# Substitutions in a nanobody against a Pseudomonas peptidase

The target is a peptidase from Pseudomonas, possibly one domain of it: MSLKKPNQQLRRDLKAIASNLEESCIDLGKLSEKLSDADAIALMGLVGTLYEEADRLVSYADEVKAGQINRNKPE

The starting nanobody, numbered sequentially like the target, is: QLQLVESGGGLVQAGGSMRLSCAASRNIRRGYTGWHRQAPGKQRELVAKILVETIVYADSVKGRFTISRDNTKNTVYLQMNSLKVEDTAVYYCAAAVNGRSGLYWGQGTQVTVSS

Backbone model:
């Protein structure tokens, strides 16, 4: 069963937001090189949390693809 | 909880090569991953680390050691080339995940470089 247009867009939006979070994490890794070891490790812990949120968004996108989440209105 | 298990250590002659592996019980593709070492009578020191995608080496190992990560296997590697007697140490894998401010450590693997 193919996705309707609002759900295709929702799936793409969820993936795009996840990708933006992942790119931000890469930049935080670059910035953390300039920090003390203690601060860099603490920041990397927060980065880990951001990656978990990105993974959750991808999981929601998969649920949209599977028909388990549906958008009722056009975006 | 994150569990880290090192392997690949042993005895090697000076000038030789060795690859260490660190298997993680959870996804470690993201965040801090690194190798540290402790020689007898010395403090534990950084060898190499990955900060997301940024790689940093201790000066003493630059050009000889390479850190890498295989995210499909949740495994971090340390390729050690041109080994010297002063590289003799217990090598520890470390990682930070899940918003915690501290590191998870493995139990270590012994590397002994003989002349």
């Amino acid at each position: 069963m193919s996705l309707k247009k609002p759900n295709q867009q929702l799936r793409r939006d969820l993936k795009a937001i996840a990708s933006n979070l992942e790119e931000s994490c890469i930049d935080l890794g670059k910035l953390s090189e300039k920090l003390s070891d203690a601060d860099a490790i603490a920041l990397m812990g927060l980065v880990g949390t951001l990656y978990e949120e990105a993974d959750r968004l991808v999981s929601y996108a998969d649920e949209v693809k599977a028909g388990q989440i549906n958008r009722n209105k056009p975006e | 909880q994150l569990q880290l298990v090192e392997s690949g250590g042993g005895l090697v002659q000076a000038g030789g090569s060795m690859r260490l592996s660190c298997a993680a019980s959870r996804n470690i593709r993201r965040g801090y991953t690194g190798w540290h070492r402790q020689a007898p009578g010395k403090q534990r020191e950084l060898v190499a680390k990955i900060l997301v995608e940024t790689i940093v080496y201790a000066d003493s190992v630059k050009g000889r050691f390479t850190i890498s990560r295989d995210n499909t296997k949740n495994t971090v590697y340390l390729q050690m080339n041109s080994l010297k007697v002063e590289d003799t140490a217990v090598y520890y894998c470390a990682a930070a995940v899940n918003g915690r401010s501290g590191l998870y450590w493995g139990q270590g693997t012994q590397v002994t470089v003989s002349s």

All structures and binding outcomes here are computed predictions, and none has been checked by experiment.

## 1. T54S

In the binder's CDR2 loop, T54 rests against target E33. Does T54S weaken binding? No, predicted binding looks unaffected.

Serine keeps that contact and adds hydrogen bonds to target E33 and the backbone of target K30, apparently for little net benefit. The starting design remains the parent, meaning the best design so far, from which each variant is made.

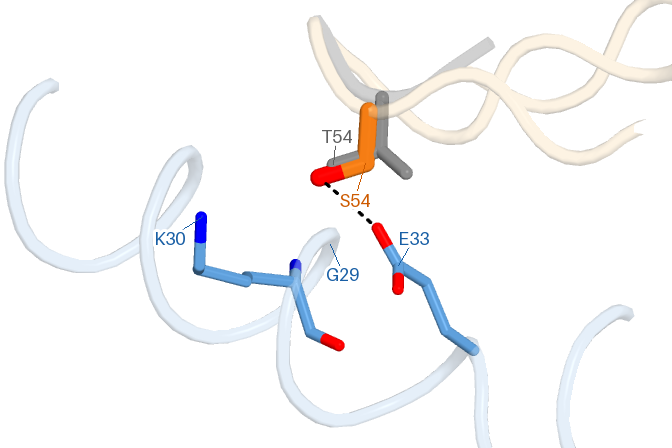
T54S near target G29, K30 and E33, with the old side chain gray, the new one orange and target residues blue. These views use one predicted model apiece and draw its polar contacts as dashes; only those that persist from model to model count as bonds in the text.

## 2. G99S

In CDR3, binder G99 forms a backbone-to-backbone hydrogen bond with target G45. What happens to binding if we go with G99S? It is predicted to improve.

Serine preserves that bond, lies against target L46, and hydrogen-bonds to target T49 through both backbone and side chain. Its hydroxyl, which glycine lacks, probably helps anchor the loop to the helix. G99S is carried forward.

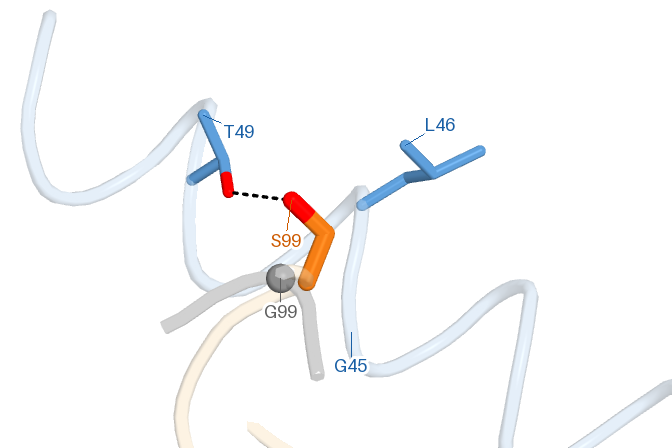
G99S beside target G45, L46 and T49.

## 3. T54K

Binder T54 still touches target E33. Where does the T54K variant stand relative to the parent? Far behind it in predicted binding.

The variant cannot be placed reliably on the target, so its contacts are unknown. Lysine might seem a natural partner for E33, but its length and positive charge may be unwelcome near target K30 and K34.

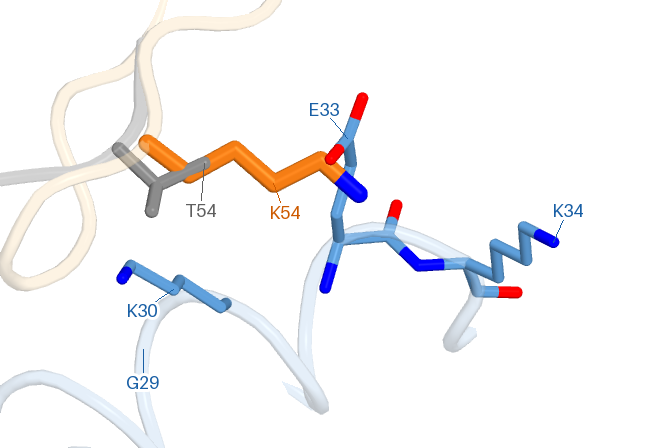
T54K laid onto the parent's pose, near target G29, K30, E33 and K34.

## 4. L51F

Binder L51, in CDR2, nestles against target G29, S32 and M44. Does L51F compromise binding? Yes, the predicted loss is large.

Phenylalanine keeps target S32 and M44 but trades G29 for L43. New contacts appear elsewhere, yet binder Y32 leaves target I41, binder V52 leaves target C25, and binder N98 loses its hydrogen bond to target E52. The bulky ring seems to shift the whole interface.

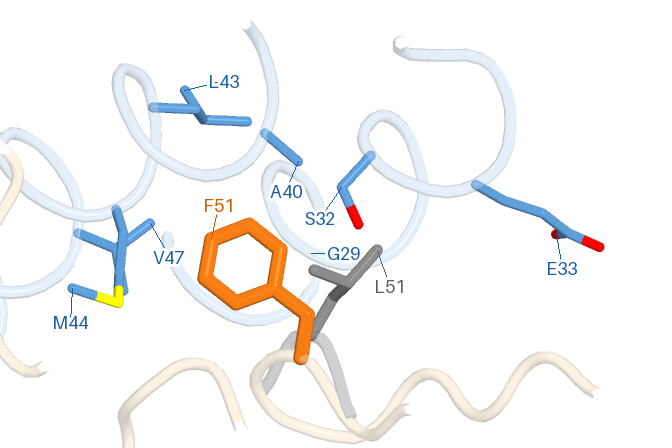
L51F among target residues including G29, S32, L43 and M44.

## 5. E53I

Binder E53, also in CDR2, leans on target I26. If you tried E53I, what would you anticipate for binding? The prediction is a decline.

Isoleucine touches the same residue, so the contacts do not explain the loss. A hydrophobic neighbour does not guarantee that a hydrophobic replacement will help.

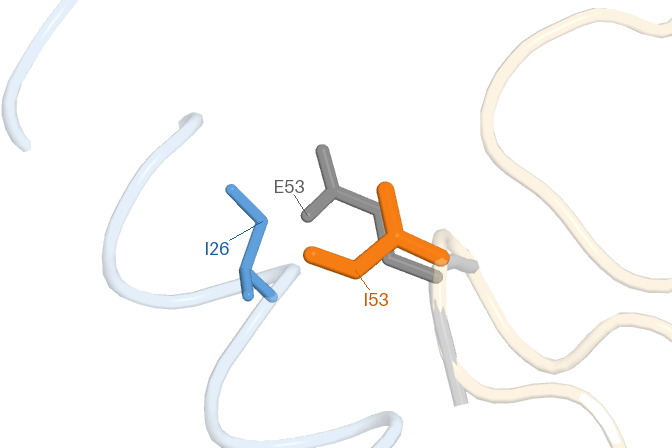
E53I next to target I26.

## 6. L103Y

In CDR3, binder L103 meets target I41. Can you predict the effect of L103Y on complex formation? It is predicted to be disfavoured.

Tyrosine still meets I41 and gains no new partner. The contacts leave the cause open, though a flat ring may fit here less comfortably than leucine.

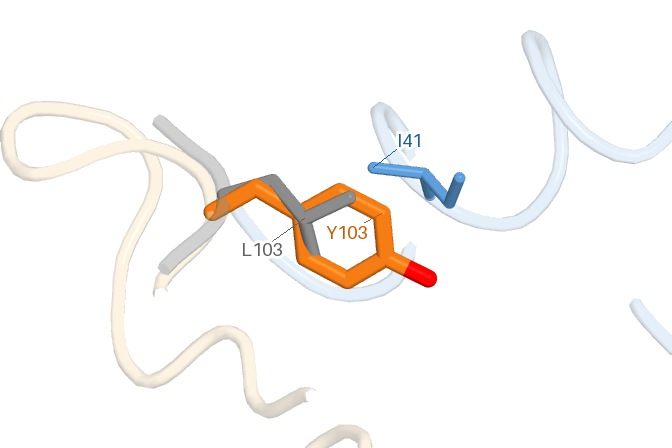
L103Y next to target I41.

## 7. L51I

Return to binder L51, seated against target G29, S32 and M44. Does L51I weaken binding? Yes, in the prediction it does.

Isoleucine keeps those neighbours, but binder Y32 loses target I41, and binder S99 loses both target L46 and its backbone hydrogen bond to target T49. Moving the branch closer to the backbone may tilt the binder, suggesting that shape matters here as well as size.

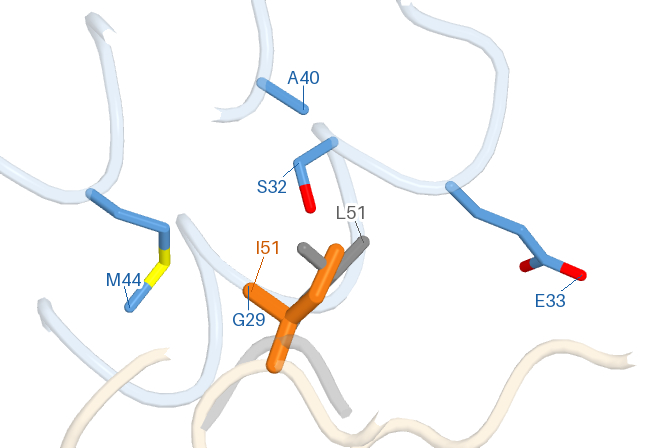
L51I among target G29, S32, E33, A40 and M44.

## 8. S99M

Binder S99 hydrogen-bonds to target G45 and T49 and touches L46. What happens if we go with S99M? Predicted binding gets weaker.

Methionine lies along target A42, G45 and L46 without any of those hydrogen bonds, and binder N98 loses its bond to target E52. Nonpolar contact appears to be a poor exchange for polar anchoring.

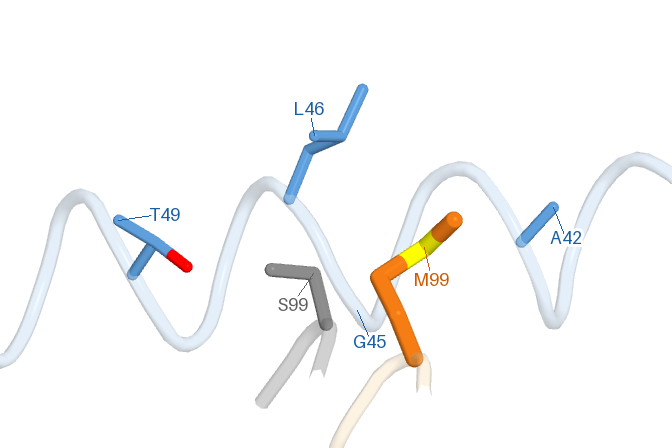
S99M beside target A42, G45, L46 and T49.

## 9. T54N

Consider binder T54 again, resting on target E33. Where does the T54N variant stand in binding the target? Behind the parent, by prediction.

Asparagine hydrogen-bonds to E33 and touches target K30. Those contacts do not account for the decline, although the larger amide may be harder to accommodate.

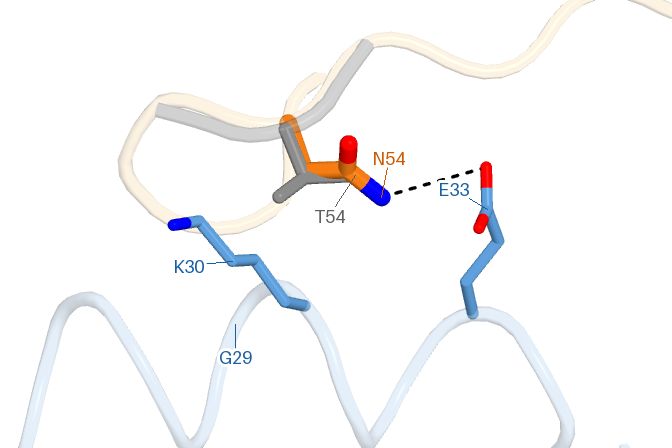
T54N near target G29, K30 and E33.

## 10. T54H

At that same contact between binder T54 and target E33, does T54H compromise binding? Yes, the modelled binding suffers.

Histidine both touches and hydrogen-bonds to E33, while binder L51 loses target S32. With serine tolerated and lysine, asparagine and histidine all behind, small size seems to matter more here than an added hydrogen bond.

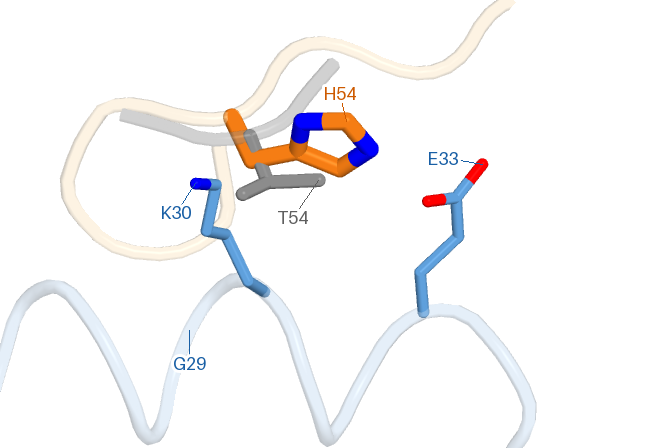
T54H near target G29, K30 and E33.

## 11. S99N

Binder S99 touches target L46 and hydrogen-bonds to G45 and T49. If you tried S99N, what would you anticipate? Essentially no change in predicted binding.

Asparagine sits against target G45 and L46, keeping the backbone bond to G45 and a side-chain bond to T49, though not the backbone bond to T49. A compact polar group that reaches T49 may be enough. The parent keeps serine.

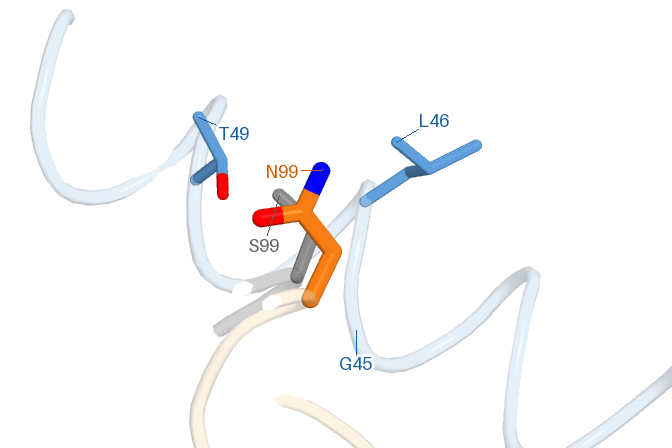
S99N beside target G45, L46 and T49.

## 12. G31A

In CDR1, binder G31 only grazes target M44. What do you predict G31A does to complex formation? It is predicted to be disfavoured.

Alanine finds no lasting partner, while binder L51 loses target G29 and binder S99 loses a hydrogen bond to target T49. The methyl group may disturb the binder's seating without offering any contact in return.

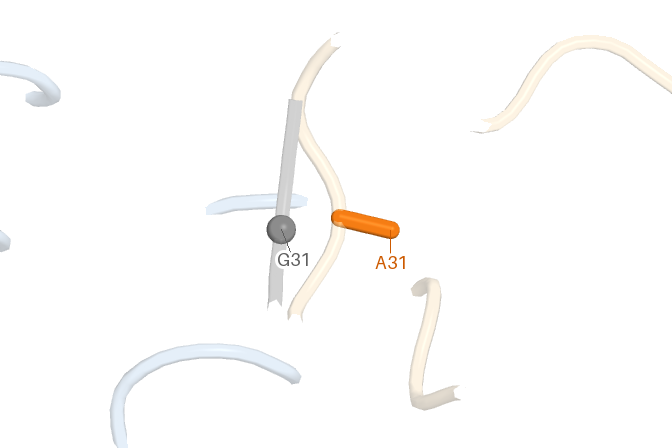
G31A, with no target residue close enough to be drawn.

## 13. A96V

Binder A96, in CDR3, just brushes target I41. Does A96V weaken binding? No, it is predicted to strengthen it.

Valine makes light contact with target I41, M44 and G45. Such faint contacts give only a tentative explanation: the larger nonpolar side chain may fill spare room beside this hydrophobic patch. A96V joins G99S in the parent.

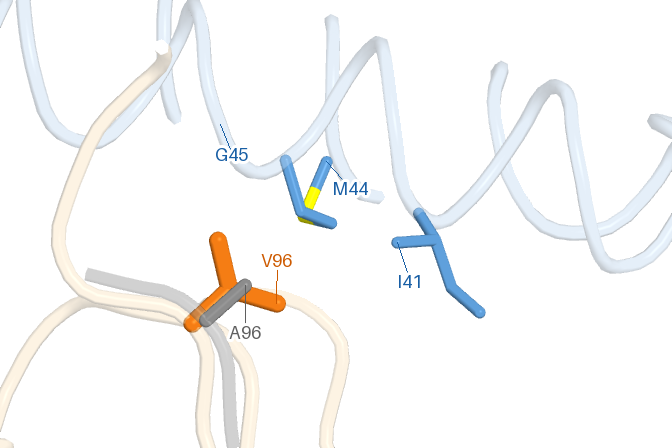
A96V beside target I41, M44 and G45.

## 14. G31P

In this parent, binder G31 has no consistent contact with the target. What happens to binding if we go with G31P? It is predicted to improve.

Proline settles against target M44, V47, G48 and Y51. Binder R29 takes over from its neighbour R30 in forming a salt bridge with target E22 and touching Y51. Binder Y32 gains a hydrogen bond to target D37, while binder L51 loses target E33.

Unlike alanine, the ring engages a largely nonpolar surface, and it may also hold the loop in a useful shape. G31P is carried forward.

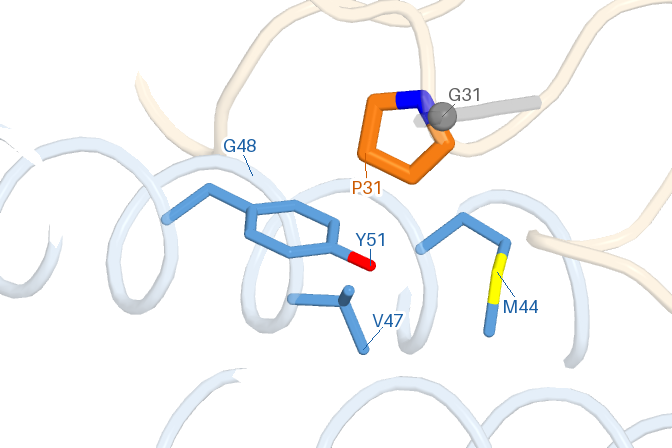
G31P beside target M44, V47, G48 and Y51.

## 15. V52M

Binder V52, in CDR2, sits against target C25, I26 and G29. Where does the V52M variant stand relative to the parent? Behind it in predicted binding.

Methionine keeps those contacts and extends to target V47 and Y51, but binder P31 loses its contact with Y51. The longer side chain probably competes for surface that proline already covers.

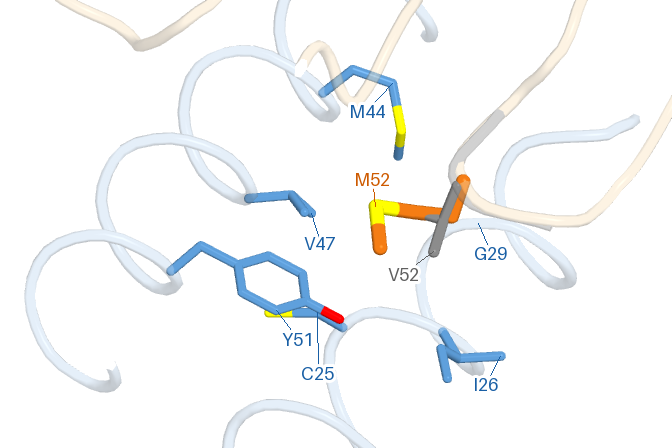
V52M among target C25, I26, G29, M44, V47 and Y51.

## 16. N98R

Binder N98, in CDR3, hydrogen-bonds to target E52. Does N98R compromise binding? Yes, it is predicted to.

Arginine forms a salt bridge with E52, but binder R100 loses its own bridge to that residue. Binder V52 gains target M44, while binder Y32 and S99 lose packing against target D37 and L46, respectively. The new charge seems merely to replace an existing pairing while unsettling other contacts.

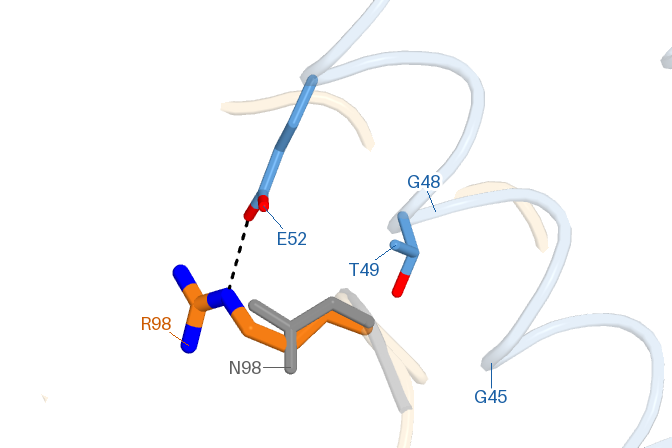
N98R near target G45, G48, T49 and E52.

## The best design and what the target wants

The best design carries G31P+A96V+G99S and ranks far above the start in predicted binding, with a confidently modelled interface: QLQLVESGGGLVQAGGSMRLSCAASRNIRRPYTGWHRQAPGKQRELVAKILVETIVYADSVKGRFTISRDNTKNTVYLQMNSLKVEDTAVYYCAAVVNSRSGLYWGQGTQVTVSS

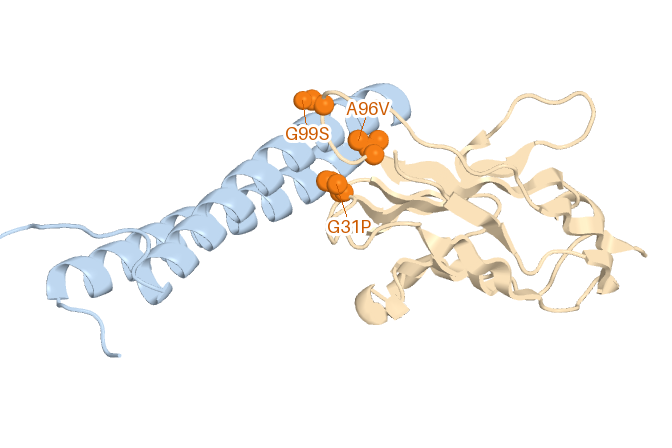
The whole final complex, with the target pale blue, the binder pale orange and the side chains that differ from the start as orange spheres.

The predictions favour closely fitted nonpolar side chains against the target's helices. Binder P31 covers target M44, V47, G48 and Y51, while binder Y32, V96 and L103 gather around target I41. In CDR2, leucine suits position 51, against target G29, S32 and M44, and valine suits position 52, against target C25, I26 and G29.

Polar contacts complete the modelled interface. Binder R29 pairs with target E22 and D55, binder Y32, H36 and K49 engage target D37, and binder N98 and R100 share target E52. The predictions favour serine or asparagine at binder position 99 to bond with target T49, threonine or serine at position 54 beside target E33, and glutamate over isoleucine at position 53.

On the binder, they disfavour larger side chains at 54, phenylalanine or isoleucine at 51, tyrosine at 103, alanine at 31 and methionine at 99. They also disfavour long side chains at 52 and 98 that reach for a target residue already engaged by another part of the binder.